Client: The site on YggL, a 50S ribosome-binding protein from Shewanella, mixes greasy side chains with acidic ones, across a helix and the edge of a sheet. How does a binder cover the first kind without stranding the second away from water?

The target sequence is: MKLDKVTTKKRRLRKKLFLGEFQQLGMRIHCQLSCRDLDLVEQLLNDLIDMMHEYKLLICVDAGTDELNALIWPGSSYSSISDTDKQLVLNWLEQRPEVNELNDLGTLDVHHDHF

The starting minibinder, of 80 residues, is: PETYLVEVGRYVLYIYIRDRDYVRMRDSDDDVIAEFELSDDNDDYRISIRMLRRDEDSDDYYELLREFIRAIFQMLRASQ

Computed backbone of the complex, before any changes:
Amino acid sequence: MKLDKVTTKKRRLRKKLFLGEFQQLGMRIHCQLSCRDLDLVEQLLNDLIDMMHEYKLLICVDAGTDELNALIWPGSSYSSISDTDKQLVLNWLEQRPEVNELNDLGTLDVHHDHF
Amino acid sequence: PETYLVEVGRYVLYIYIRDRDYVRMRDSDDDVIAEFELSDDNDDYRISIRMLRRDEDSDDYYELLREFIRAIFQMLRASQ
């Protein structure tokens, strides 16, 4: 049976390389911040990590006093960010007084795209 | 050169502070598992966190991030 053997070989390779059905997509976010000092940036980052922990999300983040960039994806293997998780993250950020302008930049391949 | 060793769960952080622009997190096998970039441009400090390994043990992951961010900000304050 040609399909079974070919599918198994391709599937194992796709899984190892995070390709096809094993692709993991994260949400990419940019926002403007109005933090007056590094203490506020640290507090925002700590609160953000607490939020990630609560919802079992992982994060790569770049932040300063004037802006934040993040890539957020689920902690479970081979799962992509869901619409529910996206909305939770966006709502959480929009409620922050230091967040002035929040932009959802779409999805990004966590393993193969440059963040 | 200053090197700090911080233990978080099963992870050991090796923090190298000879170069304020770049910090590496290594495990006990000396594998780089995360990189942190520090930028200092006229008091405009930025932190970039890049996880290089995917670890499904999520409790250690979050504790690792918390401890490293705390350590980085303490170092930034001390360097003023």
């Amino acid at each position: 049976m040609k399909l079974d053997k070919v599918t198994t070989k391709k599937r194992r390779l796709r899984k190892k390389l995070f390709l096809g059905e094993f692709q993991q997509l994260g949400m990419r976010i940019h926002c403007q911040l109005s933090c007056r000092d590094l203490d506020l940036v640290e507090q925002l980052l700590n609160d953000l990590i607490d939020m990630m922990h609560e919802y079992k999300l992982l994060i790569c983040v770049d932040a300063g006093t004037d802006e934040l960039n993040a890539l957020i994806w689920p902690g479970s293997s081979y799962s992509s960010i869901s619409d529910t998780d996206k909305q939770l993250v966006l709502n959480w950020l929009e409620q922050r007084p230091e967040v002035n302008e929040l932009n959802d930049l779409g999805t990004l391949d966590v393993h193969h795209d440059h963040f | 050169p200053e090197t700090y060793l911080v233990e978080v769960g099963r992870y050991v952080l090796y923090i190298y502070i000879r170069d304020r622009d770049y910090v590496r997190m290594r495990d006990s096998d000396d594998d780089v598992i995360a990189e942190f970039e520090l930028s200092d441009d006229n008091d405009d400090y930025r932190i970039s966190i890049r996880m290089l390994r995917r670890d499904e043990d999520s409790d250690d992951y979050y504790e690792l991030l918390r401890e490293f961010i705390r350590a980085i900000f303490q170092m930034l304050r001390a360097s003023q």

Consultant: It begins by pairing its fifth strand with the target's sheet and laying its helix against the target's helix. All structures and binding effects here are computed estimates, untested by experiment.

Client: Characterise the effect of these binder mutations together: Arg46 to Ile, Ile49 to Val, Asp60 to Arg and Arg66 to Asn.

Consultant: Favourable: predicted binding improves. Ile46 trades salt bridges with the target's Asp62, Asp66 and Glu67 for packing against its Asp62 and Ala63. Val49 keeps the backbone pairing with target Val61, and Arg60 makes no lasting contact. On the helix, Asn66 replaces a salt bridge to target Asp50 with hydrogen bonds to target Asn46 and Asp50. The binder's Arg50 also gains bonds to the target's Asp62 and Val61 backbone. No mutation can take sole credit, and all four carry forward in the best design so far.

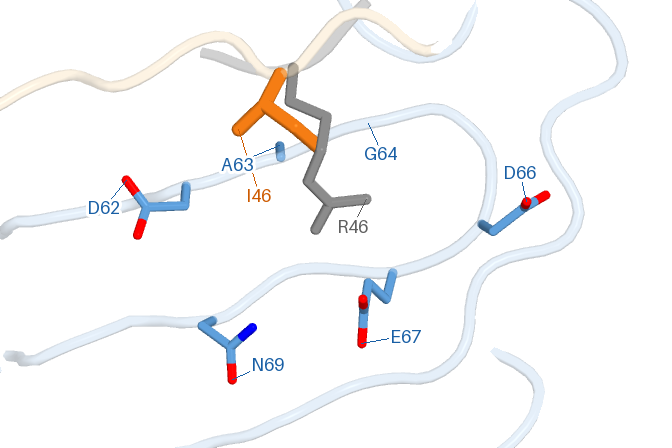
Arg46 to Ile, with the old side chain gray, the new one orange and target residues, including Asp62, Ala63, Asp66 and Glu67, blue. Dashes in these pictures mark polar contacts in a single prediction; the description keeps to bonds found in a majority of the models.

Client: Could Asn66 to Asp give the binder a tighter hold?

Consultant: No, a looser hold is predicted. The hydrogen bonds to target Asn46 and Asp50 disappear. Aspartate has much the same shape as asparagine, but it lacks the amide hydrogens to donate, and its negative charge probably repels Asp50.

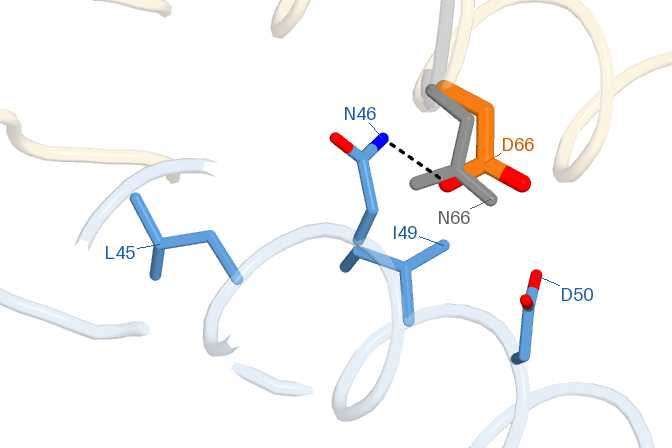
Asn66 to Asp beside target Asn46, Ile49 and Asp50.

Client: Does combining Ile46 to Arg, Arg50 to Leu, Arg53 to Leu and Asn66 to Lys weaken binding?

Consultant: Yes, greatly, in the prediction. Arg46 forms salt bridges with target Asp66 and Glu67, and Lys66 with target Asp50. But Leu50 loses the bonds to target Val61 and Asp62, and the binder's Met51 loses its backbone pairing with target Ile59. Position 53 has no lasting contact either way. The new charge pairs apparently cannot offset a poorer fit along the strand.

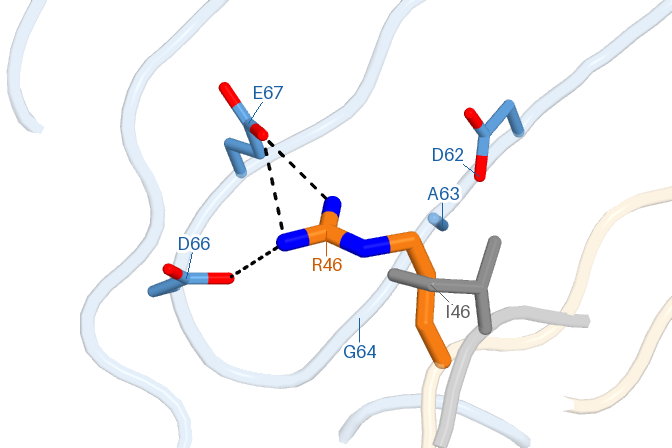
Ile46 to Arg near target Asp62, Gly64, Asp66 and Glu67.

Client: Say we engineered in Tyr45 to Ile, Met51 to Ile, Glu56 to His and Asn66 to Tyr. Gain, loss, or no real change?

Consultant: A predicted loss. Ile45 no longer reaches target Leu38 as the tyrosine does. Ile51 keeps its pairing with target Ile59 and swaps target Leu58 for Ile49, while His56 makes no lasting contact. Tyr66 hydrogen-bonds to target Asp50 but not to Asn46. Any of these could contribute.

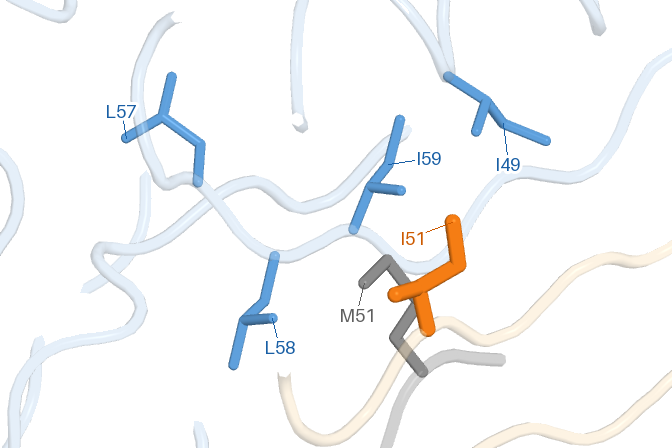
Met51 to Ile among target Ile49, Leu58 and Ile59.

Client: How would you characterise Asn66 to Lys alone?

Consultant: Very unfavourable: modelled binding suffers badly. Lysine makes a salt bridge with target Asp50, but gives up the hydrogen bond to target Asn46 and the contact with target Ile49. Since either charge fares worse here, a compact, neutral amide seems to fit best.

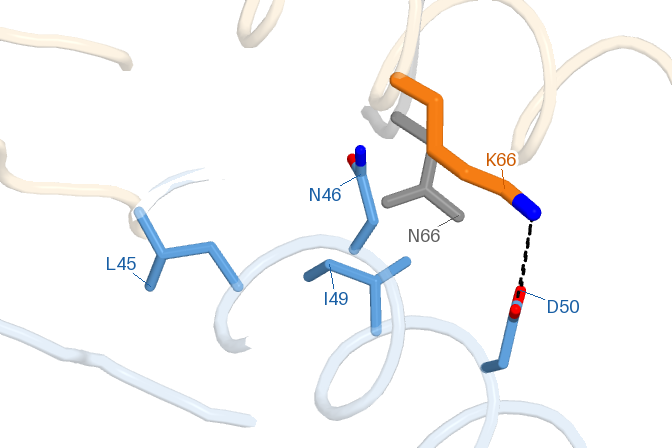
Asn66 to Lys facing target Asn46, Ile49 and Asp50.

Client: Could Met51 to Leu tighten the hold?

Consultant: Yes, a tighter hold is predicted. Leucine keeps the backbone pairing with target Ile59, leaves target Leu58 and settles against Ile49 and Met52 on the target's helix. Its branched tip may fill this greasy space better than flexible methionine; isoleucine, branched nearer the backbone, does not reach Met52. The binder's Leu52 and Arg54 also pick up target Trp73 and Lys56, though a few contacts elsewhere fade. Leu51 joins the best design so far.

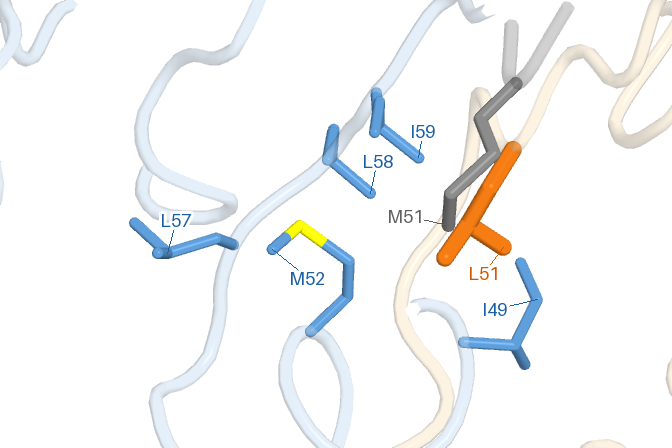
Met51 to Leu among target Ile49, Met52, Leu58 and Ile59.

Client: Do Tyr45 to Gln, Ile47 to Met, Ser48 to His and Leu52 to Tyr weaken binding?

Consultant: Yes, severely, according to the model, and the binder shifts position. Its Val49 now pairs with target Ala63 instead of Val61, while Met47 pairs with target Gly64 instead of Ala63. His48 still hydrogen-bonds to target Asp62, but Gln45 lets go of target Leu38 and Tyr52 of target Trp73. The strand seems to slip out of register, with no single mutation clearly responsible.

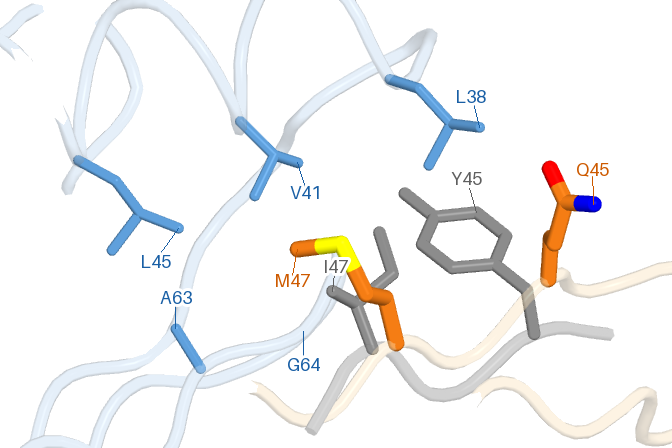
Ile47 to Met and Tyr45 to Gln near target Leu38, Val41, Leu45 and Ala63, with the old binder laid onto the new pose.

Client: Say we put in just Arg53 to Leu. Gain or loss?

Consultant: A large predicted loss, with no reliable placement of the binder on the target. This loop arginine only grazes target Leu58, so its contacts do not explain the result.

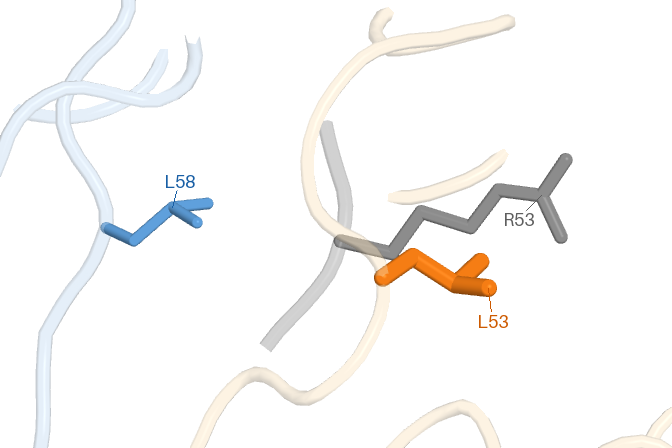
Arg53 to Leu near target Leu58.

Client: Characterise Asp44 to Ile, Arg50 to Ser, Phe73 to Ile and Leu76 to Met.

Consultant: Strongly unfavourable in the prediction, which finds no convincing complex. Asp44 merely brushes target Thr65, but Arg50 bonds to target Val61 and Asp62, Phe73 covers target Leu38, Val41, Glu42 and Leu45, and Leu76 rests on Leu38. Shrinking Arg50 and Phe73 plausibly undermines strand and helix at once, though the blame cannot be divided.

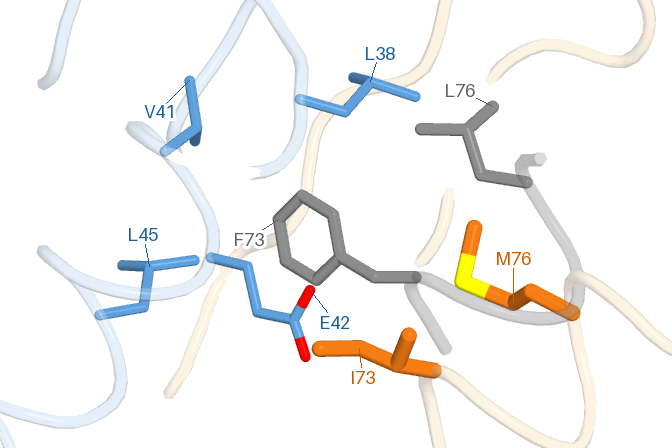
Phe73 to Ile and Leu76 to Met by target Leu38, Val41, Glu42 and Leu45, with the mutant laid onto the earlier pose.

Client: Could Arg50 to Leu, by itself, give a tighter hold?

Consultant: No, the computed hold is far looser. Leucine still lies against target Cys60, but can make neither the salt bridge to target Asp62 nor the hydrogen bond to the target's Val61 backbone. Arginine apparently does two jobs, packing with its stem and bonding with its charged tip.

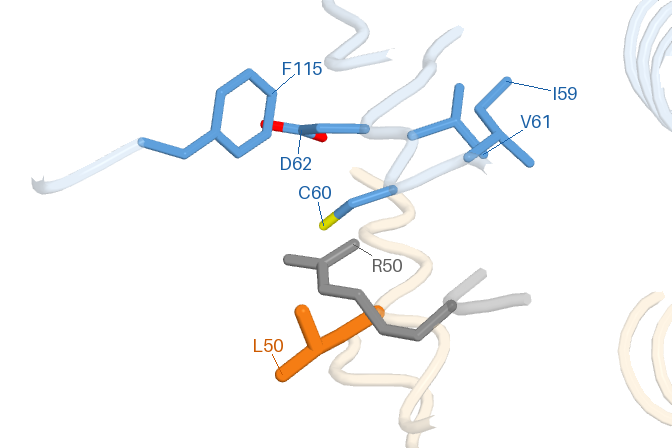
Arg50 to Leu beside target Cys60, Val61 and Asp62.

Client: Does Thr3 to Arg weaken binding?

Consultant: Yes, predicted binding drops sharply. Neither residue, on the binder's first strand, has a lasting target contact. Elsewhere, binder Leu52 loses target Trp73 and binder Ile69 loses target Ile49, but the contacts do not reveal why this mutation has that effect.

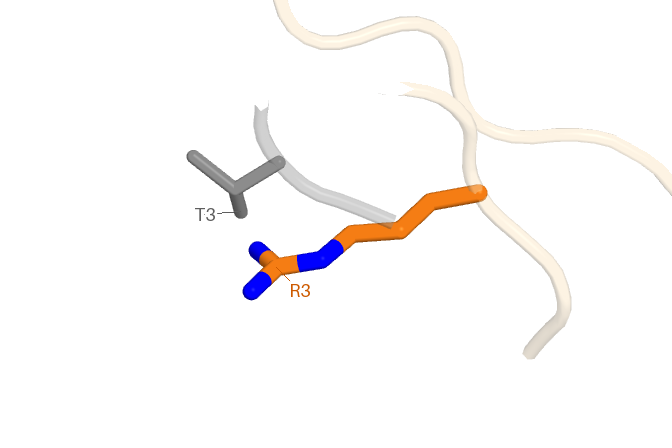
Thr3 to Arg, with the old binder laid onto the new pose and no target residue close enough to draw.

Client: Suppose we introduce Val49 to Ile, Arg54 to Asn, Leu76 to Gln and Arg77 to Tyr. Which way does binding move?

Consultant: Toward a predicted loss. Ile49 keeps its pairing with target Val61, and Asn54 adds hydrogen bonds to the target backbone at Met52 and Leu57. However, Gln76 abandons target Leu38, and Tyr77 replaces salt bridges to target Asp39 and Glu42 with a hydrogen bond to Asp39. Losses along the helix may outweigh the gains in the loop.

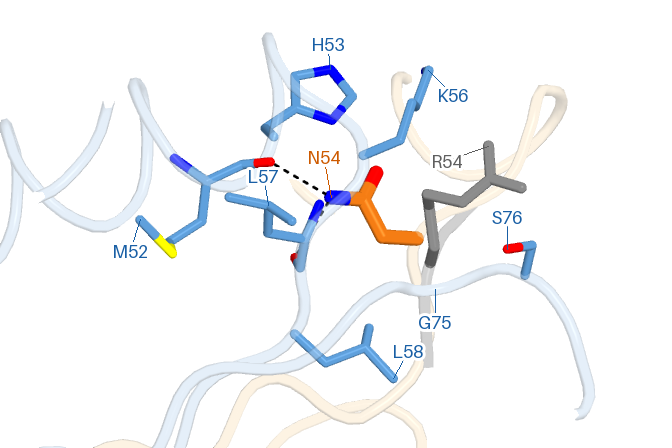
Arg54 to Asn near target Met52, His53, Lys56 and Leu57.

Client: What is the effect of Arg50 to Gln, Leu51 to Gly, Arg54 to Met and Arg70 to Val?

Consultant: Modelled binding suffers heavily, and no dependable arrangement emerges. Glutamine lacks the charge that pairs with target Asp62, and glycine has no side chain to set against target Ile49, Met52 and Ile59. These look likelier causes than replacing Arg54, which rests on target Lys56, or Arg70, which hardly meets the target.

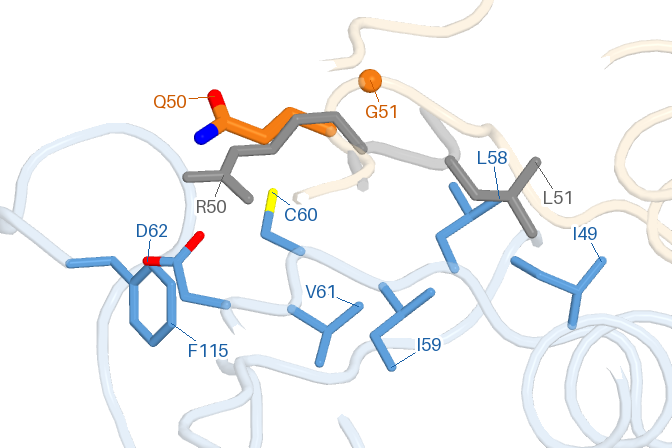
Arg50 to Gln and Leu51 to Gly by target Ile49, Ile59, Val61 and Asp62, with the mutant laid onto the earlier pose.

Client: Could Leu52 to Met strengthen the grip?

Consultant: No, a much looser grip is expected. Leucine lies against target Trp73, whereas methionine only skims target Leu58, and the binder's Arg50 loses its hydrogen bond to target Val61. Tyrosine also misses Trp73 here, so leucine's shape probably matters as well as its greasiness.

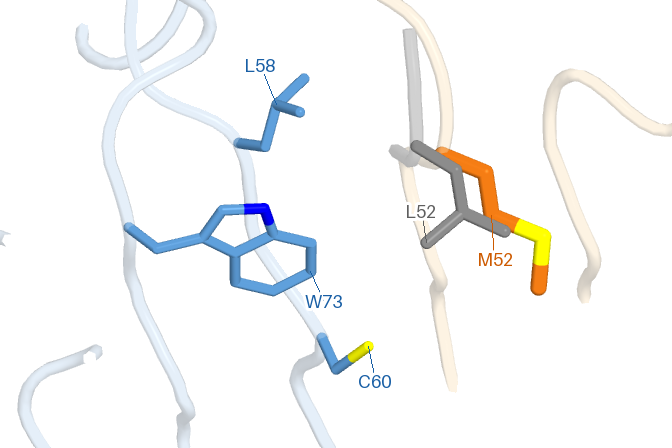
Leu52 to Met near target Leu58, Cys60 and Trp73.

Client: Do Asp44 to Gly, Tyr62 to Lys, Arg77 to Tyr and Gln80 to Ala weaken binding?

Consultant: Yes, by a wide margin in the prediction. Lys62 stays against target His53 and adds a salt bridge to target Asp50. Tyr77 touches target Leu38 and hydrogen-bonds to Asp39, but again forfeits arginine's salt bridges. Positions 44 and 80 lose only glancing contacts. Arg77 is a plausible factor, though it is never changed alone.

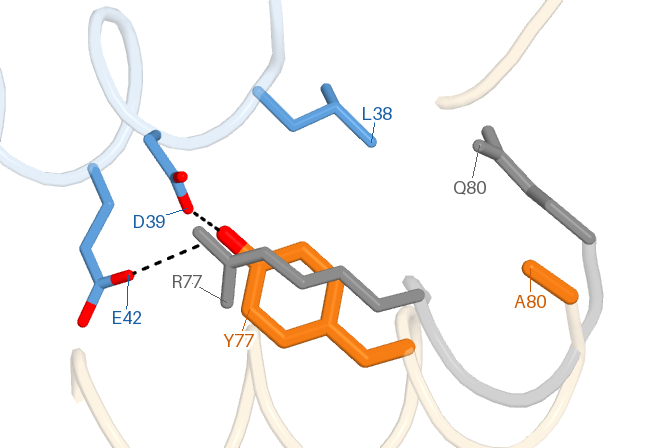
Arg77 to Tyr and Gln80 to Ala by target Leu38, Asp39 and Glu42.

Client: Say we engineered in Ser48 to Ala, Asp59 to Tyr, Arg70 to Lys and Gln80 to Arg. Gain, loss, or neither?

Consultant: A large computed loss. Tyr59 makes new contacts with target Lys56, Leu58 and Gly75, while positions 70 and 80 stay marginal. But Ala48 cannot hydrogen-bond to target Asp62 as serine does, and binder Leu51 loses its pairing with target Ile59. New contacts at the rim seem a poor trade for bonds along the strand.

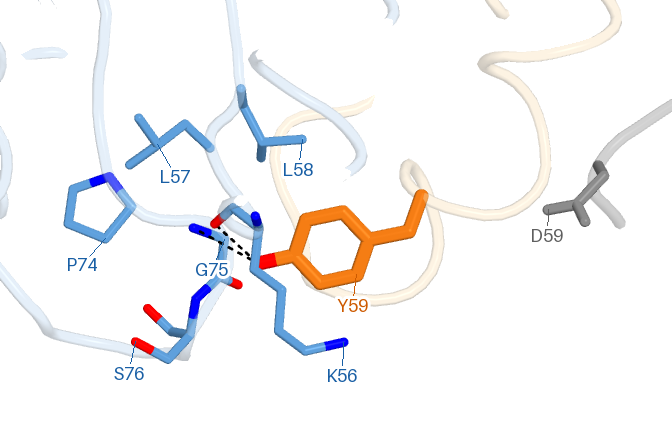
Asp59 to Tyr near target Lys56, Leu58 and Gly75, with the old binder laid onto the new pose.

Client: Characterise the effect of Val49 to Asn.

Consultant: Highly unfavourable as modelled, leaving the binder without a trustworthy position. Valine pairs its backbone with target Val61 and nestles against that residue. Asparagine would put a polar amide in greasy surroundings and is less inclined to form a strand; either could explain the result.

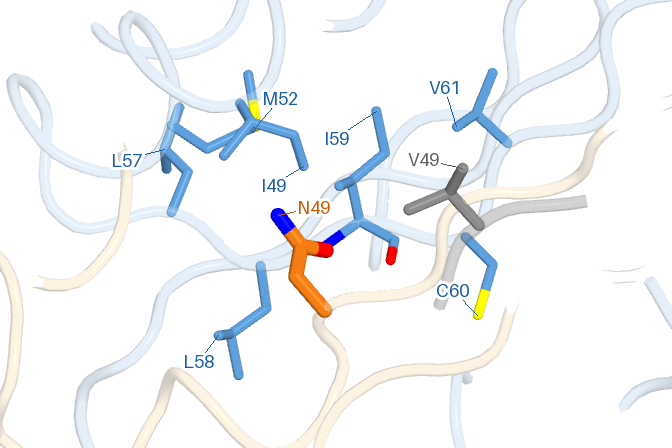
Val49 to Asn near target Ile49, Ile59 and Val61, with the mutant laid onto the earlier pose.

Client: Could Ile46 to Ser give a tighter hold?

Consultant: No, the predicted hold is much looser. Isoleucine leans on target Asp62, which serine scarcely reaches, and the binder's Arg50 loses its bonds to target Asp62 and Val61. Isoleucine may steady the strand and help keep that salt bridge in place.

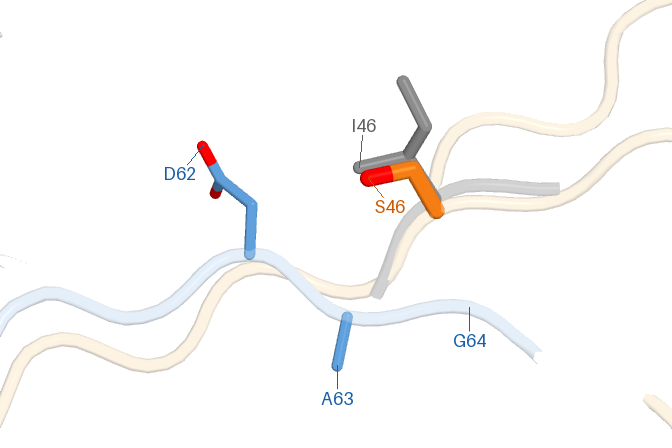
Ile46 to Ser beside target Asp62, Ala63 and Gly64.

Client: Which design comes out best overall?

Consultant: The one combining Arg46 to Ile, Ile49 to Val, Met51 to Leu, Asp60 to Arg and Arg66 to Asn. It is predicted to bind far better than the start, with a confidently modelled interface.

Its sequence is: PETYLVEVGRYVLYIYIRDRDYVRMRDSDDDVIAEFELSDDNDDYIISVRLLRRDEDSDRYYELLNEFIRAIFQMLRASQ

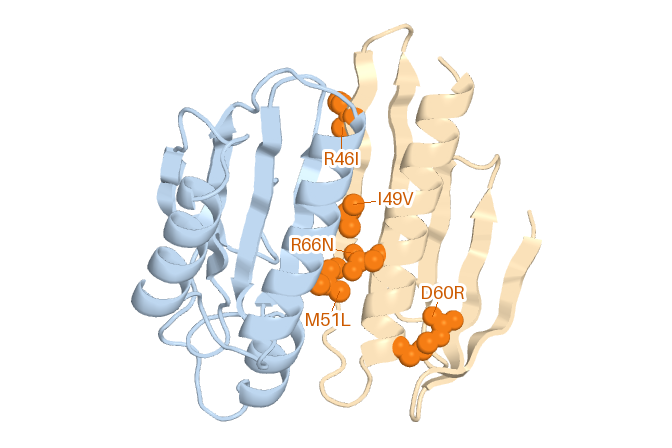
The final complex, with the target pale blue, the binder pale orange and side chains that differ from the start as orange spheres.

Client: So what does this target want from a binder?

Consultant: The predictions favour a strand held in register, with binder Ile47, Val49 and Leu51 pairing with target Ala63, Val61 and Ile59 and supplying branched, greasy side chains. Around target Asp62, they favour isoleucine at 46, serine at 48 and especially arginine at 50. At the strand's ends, binder Tyr45 covers target Leu38, and binder Leu52 meets target Trp73.

On the binder's helix, they favour a neutral amide at 66, facing target Asn46 and Asp50. Hydrophobic Leu65, Ile69, Phe73 and Leu76 cover the target's Ile49, Leu45, Val41 and Leu38, flanked by binder Tyr62 against target His53 and binder Arg77 bridging target Asp39 and Glu42. Support for these, and for Tyr45, Ile47 and Ser48, comes only from contacts or grouped mutations.

The predictions argue against either charge at 66, a polar residue at 49, a small one at 46, methionine at 51 or 52, and losing Arg50. They also warn against adding salt bridges at the expense of fit, or assuming that residues with little target contact, such as binder Thr3 and Arg53, are free to change.